Side-chain swaps in a nanobody against a MarR-family regulator

A helical glutamate stood out at this site on the target, a MarR-family DNA-binding transcriptional regulator from Actinomycetes, because CDR1, CDR3 and the framework of the starting nanobody (VHH) all converged on it. Nothing was tested at the bench: the structures and the effects on binding were all computed.

Target: MGGGESRGSQLLPVLSQLVRFLRELEGPDNPSSVALSVLRLLDDDGPGRVTDLARLTRASQPGMTQLIGRLEKSGLVRRVPDPTDGRGVLVEVTQEGRELRARTYAHYAATLDQLFDRLSPEDGDAILRAVPALVRLAEAGQVGSGGEVGSQPEQLKTSP

Starting binder: QVQLVESGGGMVQPGGSLRLSCAASGFKFSNSIMSWVRRAPGKGPEWVSVILEGGDTTWYADSVEGRFTISRDNAKNTLYLQMNSLKPEDTALYYCARTLFLFRGARIYWGQGTQVTVSS

Numbering is sequential along each chain and follows no antibody scheme. Every swap was in the binder, and each variant was built on and compared with the template, meaning the best design up to that point.

1. The first variant was p.Lys28Asp/p.Tyr109Ile. In CDR1, Lys28 formed a salt bridge with target Asp43 and a backbone hydrogen bond with Asp44, while Tyr109 in CDR3 rested on target Val149. So here's the deal with this variant: it was predicted to bind far worse. No reliable complex emerged. An aspartate facing acidic residues would plausibly be repelled, though the loss of the tyrosine ring may also have mattered.

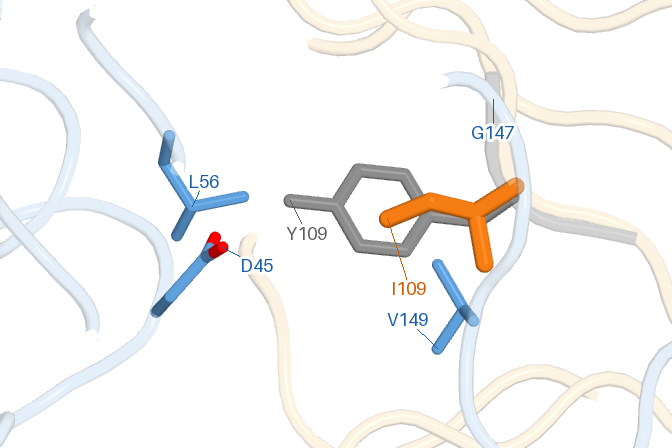
The p.Tyr109Ile swap overlaid on the template pose, with the old side chain gray, the new one orange, and target Asp45, Leu56, Gly147 and Val149 blue. Throughout, dashed lines are the polar contacts of just the one model drawn; the text counts only contacts that most of the models share.

2. Next came p.Arg107Asp in CDR3. Arg107 lay against target Leu56 and hydrogen-bonded to its backbone, close to the like charge of target Arg58. With this swap, the modelled binder held the target far less firmly. Its placement became uncertain. Charge reversal looks attractive beside Arg58, but aspartate is short and cannot donate a hydrogen bond to a backbone carbonyl, which probably outweighed any relief.

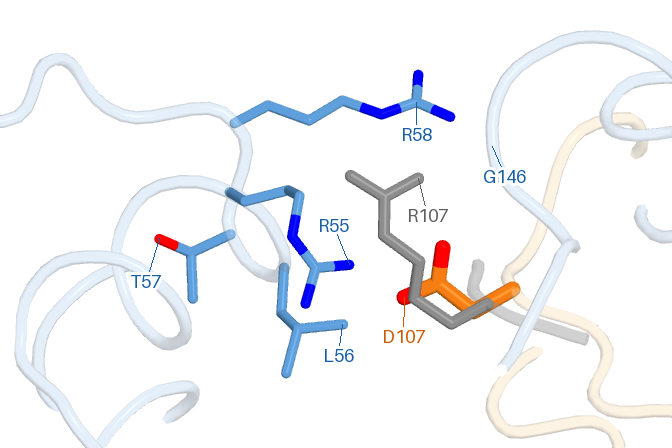
The p.Arg107Asp swap overlaid on the template pose, near target Arg55, Leu56, Thr57 and Arg58.

3. The pair p.Lys28Asn/p.Thr99Tyr replaced the lysine bridging to target Asp43 and a CDR3 threonine that hydrogen-bonded to target Glu139. Predicted binding, given these swaps, dropped steeply. There was no trustworthy pose to inspect. Asparagine could not keep the salt bridge, and tyrosine may have been too large for the space beside the glutamate, but the effects could not be separated.

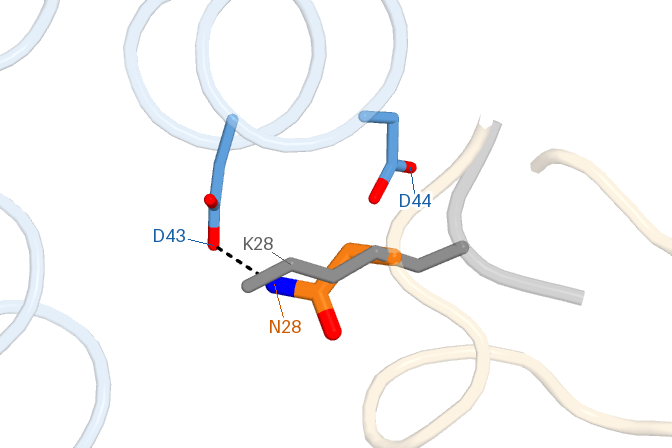
The p.Lys28Asn swap with target Asp43 and Asp44.

4. In CDR2, p.Trp59Ser replaced an indole that lay over target Pro132 and Arg136. In terms of predicted binding, the swap made the binder superior to the template. Ser59 still touched Pro132 and now hydrogen-bonded to Arg136, so a polar contact apparently made up for the lost ring surface in this setting. This variant became the template.

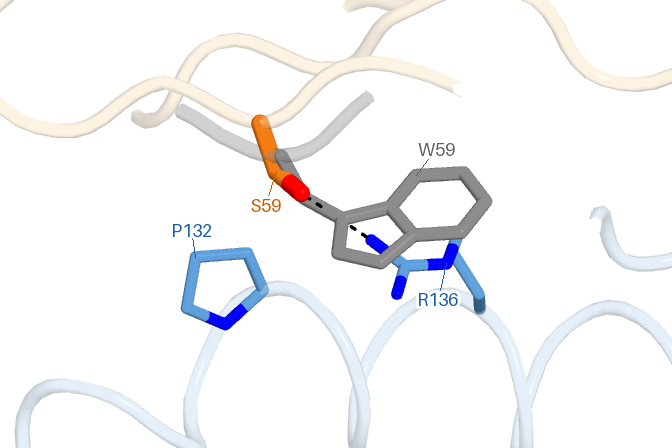
The p.Trp59Ser swap with target Pro132 and Arg136.

5. Nearby in CDR2, p.Thr57Arg changed a residue that also sat against target Pro132. The computed binding call was much weaker than for the template. The binder could not be placed with confidence, so the contacts offered no explanation for why arginine fared badly in this background.

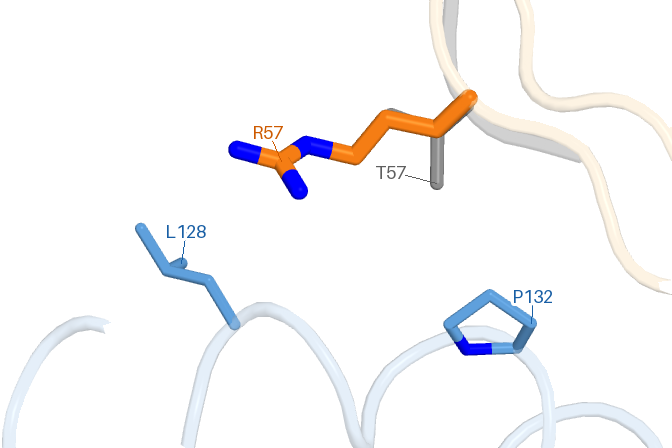
The p.Thr57Arg swap overlaid on the template pose, near target Leu128 and Pro132.

6. The variant p.Ser35Asp/p.Gly105Leu altered positions with only light contact in the template: Ser35 in CDR1 grazed target Glu139, and Gly105 in CDR3 brushed target Gln142. Here the prediction was much worse binding. No dependable pose came out. Aspartate may have been repelled by Glu139, or leucine may have crowded a loop that needed glycine's small size and flexibility.

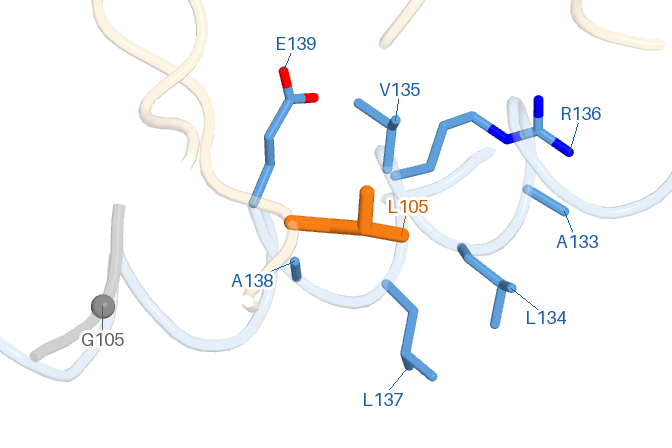
The p.Gly105Leu swap overlaid on the template pose, with target residues Ala133 through Glu139.

7. In CDR1, p.Ile33Trp enlarged a side chain resting on target Val135. With tryptophan there, the binder was predicted to hold the target less firmly. Trp33 found no partner beyond that same valine. Elsewhere, binder Arg39 gained contact with target Gln155, while binder Arg107 moved away from target Arg58 and lost a hydrogen bond to the Arg55 backbone. The extra bulk probably nudged the binder out of its earlier fit.

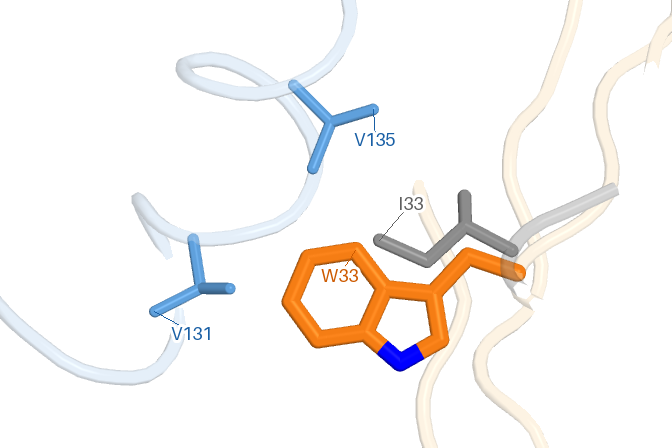
The p.Ile33Trp swap with target Val131 and Val135.

8. Both swaps in p.Arg104Ile/p.Arg107Glu fell in CDR3. Arg104 lay against target Arg58 and hydrogen-bonded to it through its own backbone. Arg107 bonded to the backbone of target Arg55 and Leu56 and also touched Glu148. Modelled binding, given this pair, fell sharply. No convincing complex remained. Glutamate at 107 would forfeit those backbone bonds and approach another acid, which fits the aspartate result in variant 2, although Ile104 could have contributed.

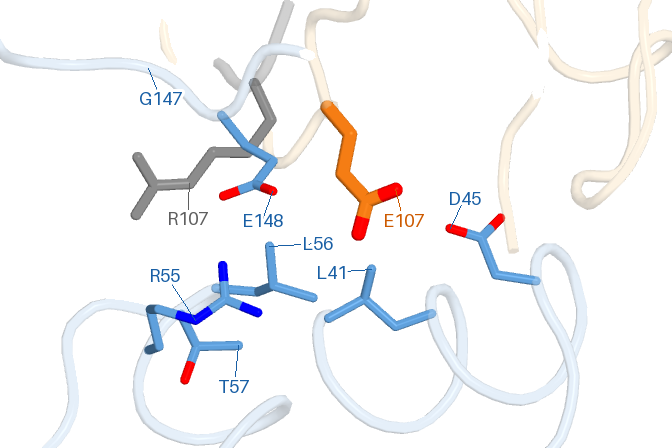
The p.Arg107Glu swap overlaid on the template pose, near target Asp45, Arg55, Leu56 and Glu148.

9. At the base of CDR3, p.Arg98Asn replaced the salt-bridge partner of target Asp45. In terms of expected binding, this left the binder far inferior to the template. Its position on the target was no longer well defined. A short, neutral amide offers neither arginine's reach nor its charge, so this lone swap suggested that the bridge was an important anchor.

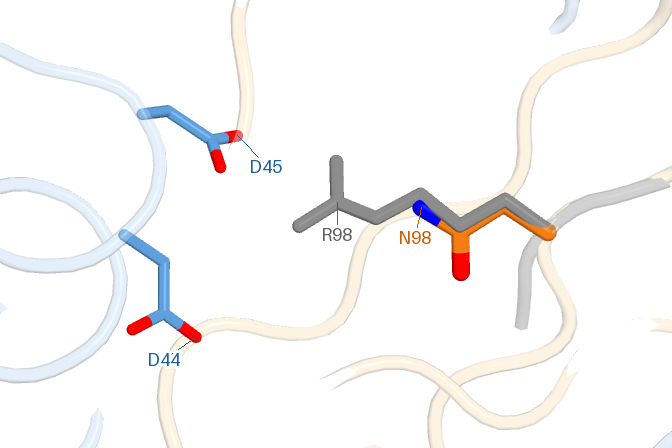
The p.Arg98Asn swap overlaid on the template pose, near target Asp44 and Asp45.

10. With p.Arg107Tyr, an aromatic ring replaced the CDR3 arginine that reached target Arg55, Leu56 and Glu148. The call on predicted binding was greatly weakened. No pose could be trusted. Since a large neutral residue did poorly just as the acids had, the position seemed to need arginine's combination of length, positive charge and hydrogen-bond donors.

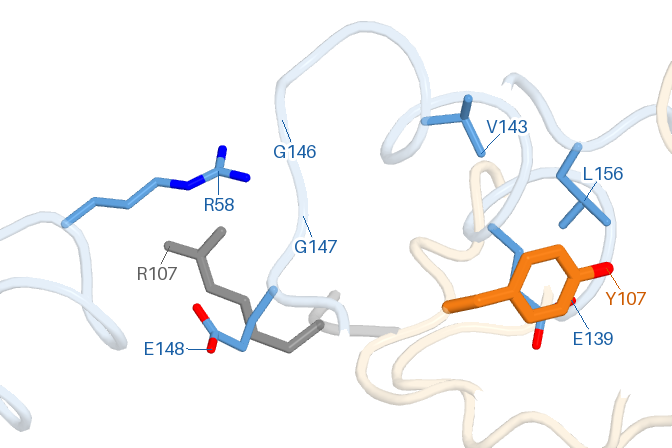
The p.Arg107Tyr swap overlaid on the template pose, near target Arg58, Glu139, Val143 and Glu148.

11. The CDR3 pair p.Arg104Asn/p.Ala106Leu changed the arginine lying against target Arg58 and an alanine that touched target Gln142 and made a backbone hydrogen bond to it. So here's the deal with this one: it was predicted to bind better. Asn104 settled against target Ser33 and Val34, hydrogen-bonding to Ser37 and to the backbone of target Thr57. Leu106 gave up the backbone bond but covered target Ala138 as well as Gln142. The framework also gained contacts with target Ala140 and Gln155, while binder Asn31 lost its packing against target Asp44 and binder Arg107 its bond to Arg55. A compact amide probably suited the polar groups near Ser37, and leucine added nonpolar surface against the helix, but neither swap was tested alone. Both were carried into the new template.

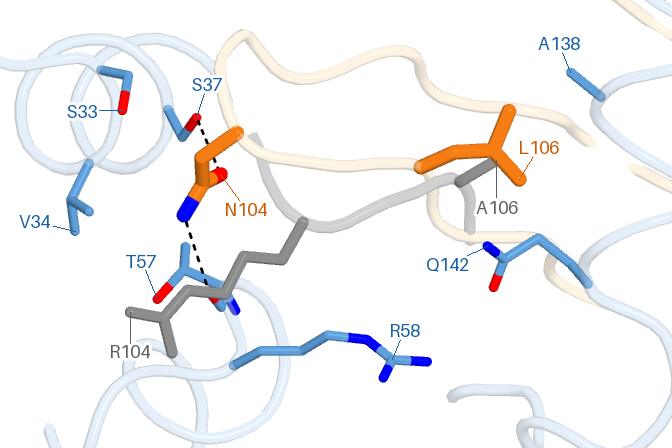
The p.Arg104Asn/p.Ala106Leu swaps with target Ser33, Val34, Ser37, Thr57, Arg58, Ala138 and Gln142.

12. Further along CDR3, p.Ile108Gln put a polar side chain where isoleucine leaned on target Glu139 and Gln142. With it, the modelled binder held the target about as firmly. Gln108 kept only the Glu139 contact, and binder Val50 slipped off target Val135. This polar stretch of helix apparently accepted either side chain. The template kept Ile108.

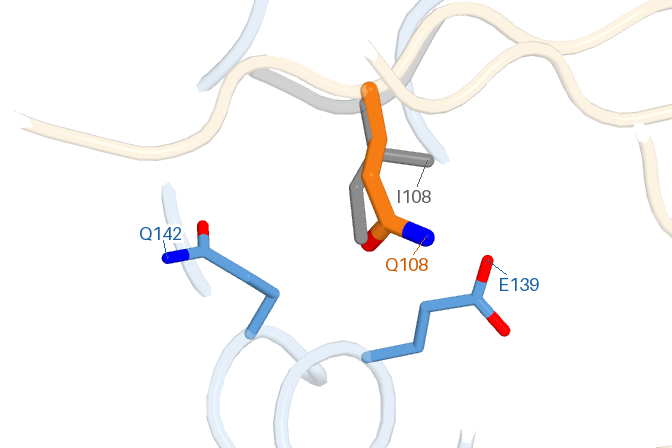
The p.Ile108Gln swap with target Glu139 and Gln142.

13. In CDR2, p.Leu52Trp enlarged a residue that touched target Val131. Computed binding, given this swap, dropped. Trp52 spread across target Val131, Pro132 and Val135, but binder Ile33 lost its own contact with Val135, and binder Arg39 let go of target Gln155. The ring seemed to win its contacts by displacing a neighbor and shifting the wider interface.

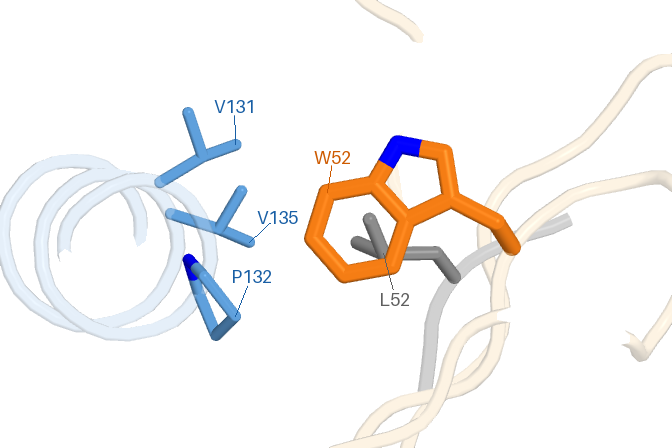
The p.Leu52Trp swap with target Val131, Pro132 and Val135.

14. The variant p.Phe27Arg/p.Ser35Tyr lay within CDR1. Phe27 only skimmed target Asp44 and Asp45, and in this template Ser35 hydrogen-bonded to target Glu139. For predicted binding, the pair was far inferior to the template. No credible placement was found. Although arginine would complement the nearby acids, Phe27 may have supported the loop's shape, and tyrosine may not have fitted in the serine's space.

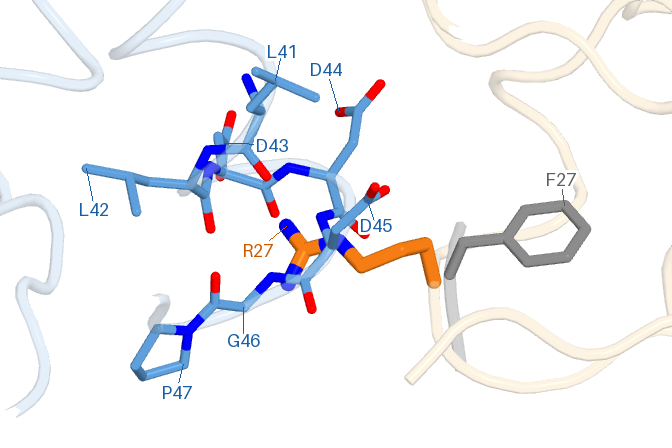
The p.Phe27Arg swap overlaid on the template pose, with target residues Leu41 through Pro47.

15. In CDR2, p.Thr57Arg/p.Ser59Trp changed residues that both touched target Pro132, with Ser59 also hydrogen-bonded to target Arg136. The computed binding call was improved relative to the template. Arg57 stretched over target Leu128 and Pro132, and Trp59 covered Pro132, Ala133 and Arg136. Binder Ser35 lost its bond to target Glu139, and the framework lost packing against target Ala140 and Gln155. Arg57 had done badly beside Ser59, and Trp59 had trailed serine beside Thr57, so the larger side chains may have supported each other along the helix. That remained an inference, since CDR3 had also changed in the meantime. Both swaps were kept.

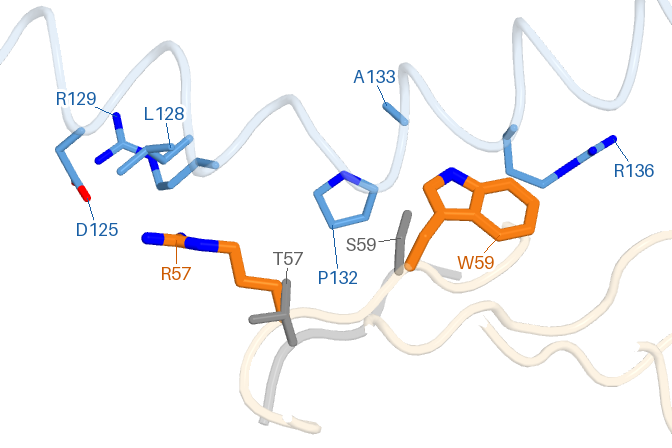
The p.Thr57Arg/p.Ser59Trp swaps with target Asp125, Leu128, Arg129, Pro132, Ala133 and Arg136.

Variant 15 was the best design overall. It differed from the start by p.Thr57Arg/p.Arg104Asn/p.Ala106Leu and was predicted to bind far better, with a confidently modelled interface.

Final binder: QVQLVESGGGMVQPGGSLRLSCAASGFKFSNSIMSWVRRAPGKGPEWVSVILEGGDRTWYADSVEGRFTISRDNAKNTLYLQMNSLKPEDTALYYCARTLFLFNGLRIYWGQGTQVTVSS

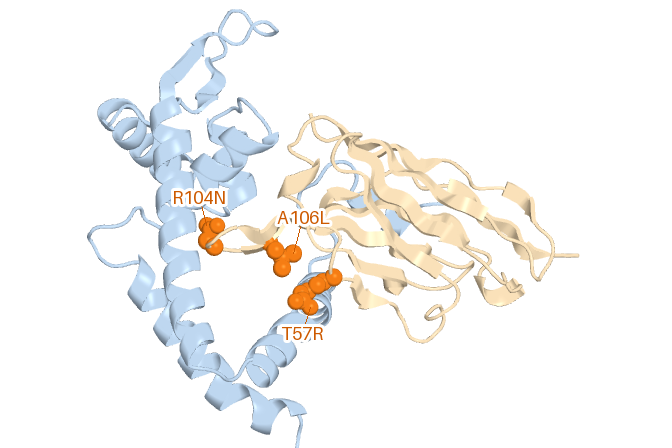
The whole final complex, with the target pale blue, the binder pale orange, and the side chains that differ from the start as orange spheres.

Against this target, the predictions favored positive side chains facing the acidic patches: binder Lys28 at target Asp43, Arg98 at Asp45, and Arg107 between Leu56 and Glu148. Single swaps supported both arginines, whereas Lys28 was only changed in pairs. At the CDR3 tip, they favored a small polar Asn104 toward target Ser37 together with a nonpolar Leu106 on target Ala138 and Gln142. In CDR2, they favored the long Arg57 and aromatic Trp59 as a pair around target Pro132.

In the final model, binder Trp47 and Thr99 hydrogen-bonded to target Glu139, and the binder's hydrophobic run from Leu100 to Phe103 lay against the target helices bearing Arg40 and Val135, though none of these was probed alone. The predictions preferred medium aliphatic residues to tryptophan at binder positions 33 and 52, and tolerated glutamine at 108. They disfavored replacing Arg98 or Arg107, as well as every variant that brought an acid toward the target's carboxylates or a tyrosine into positions 35 or 99 beside Glu139.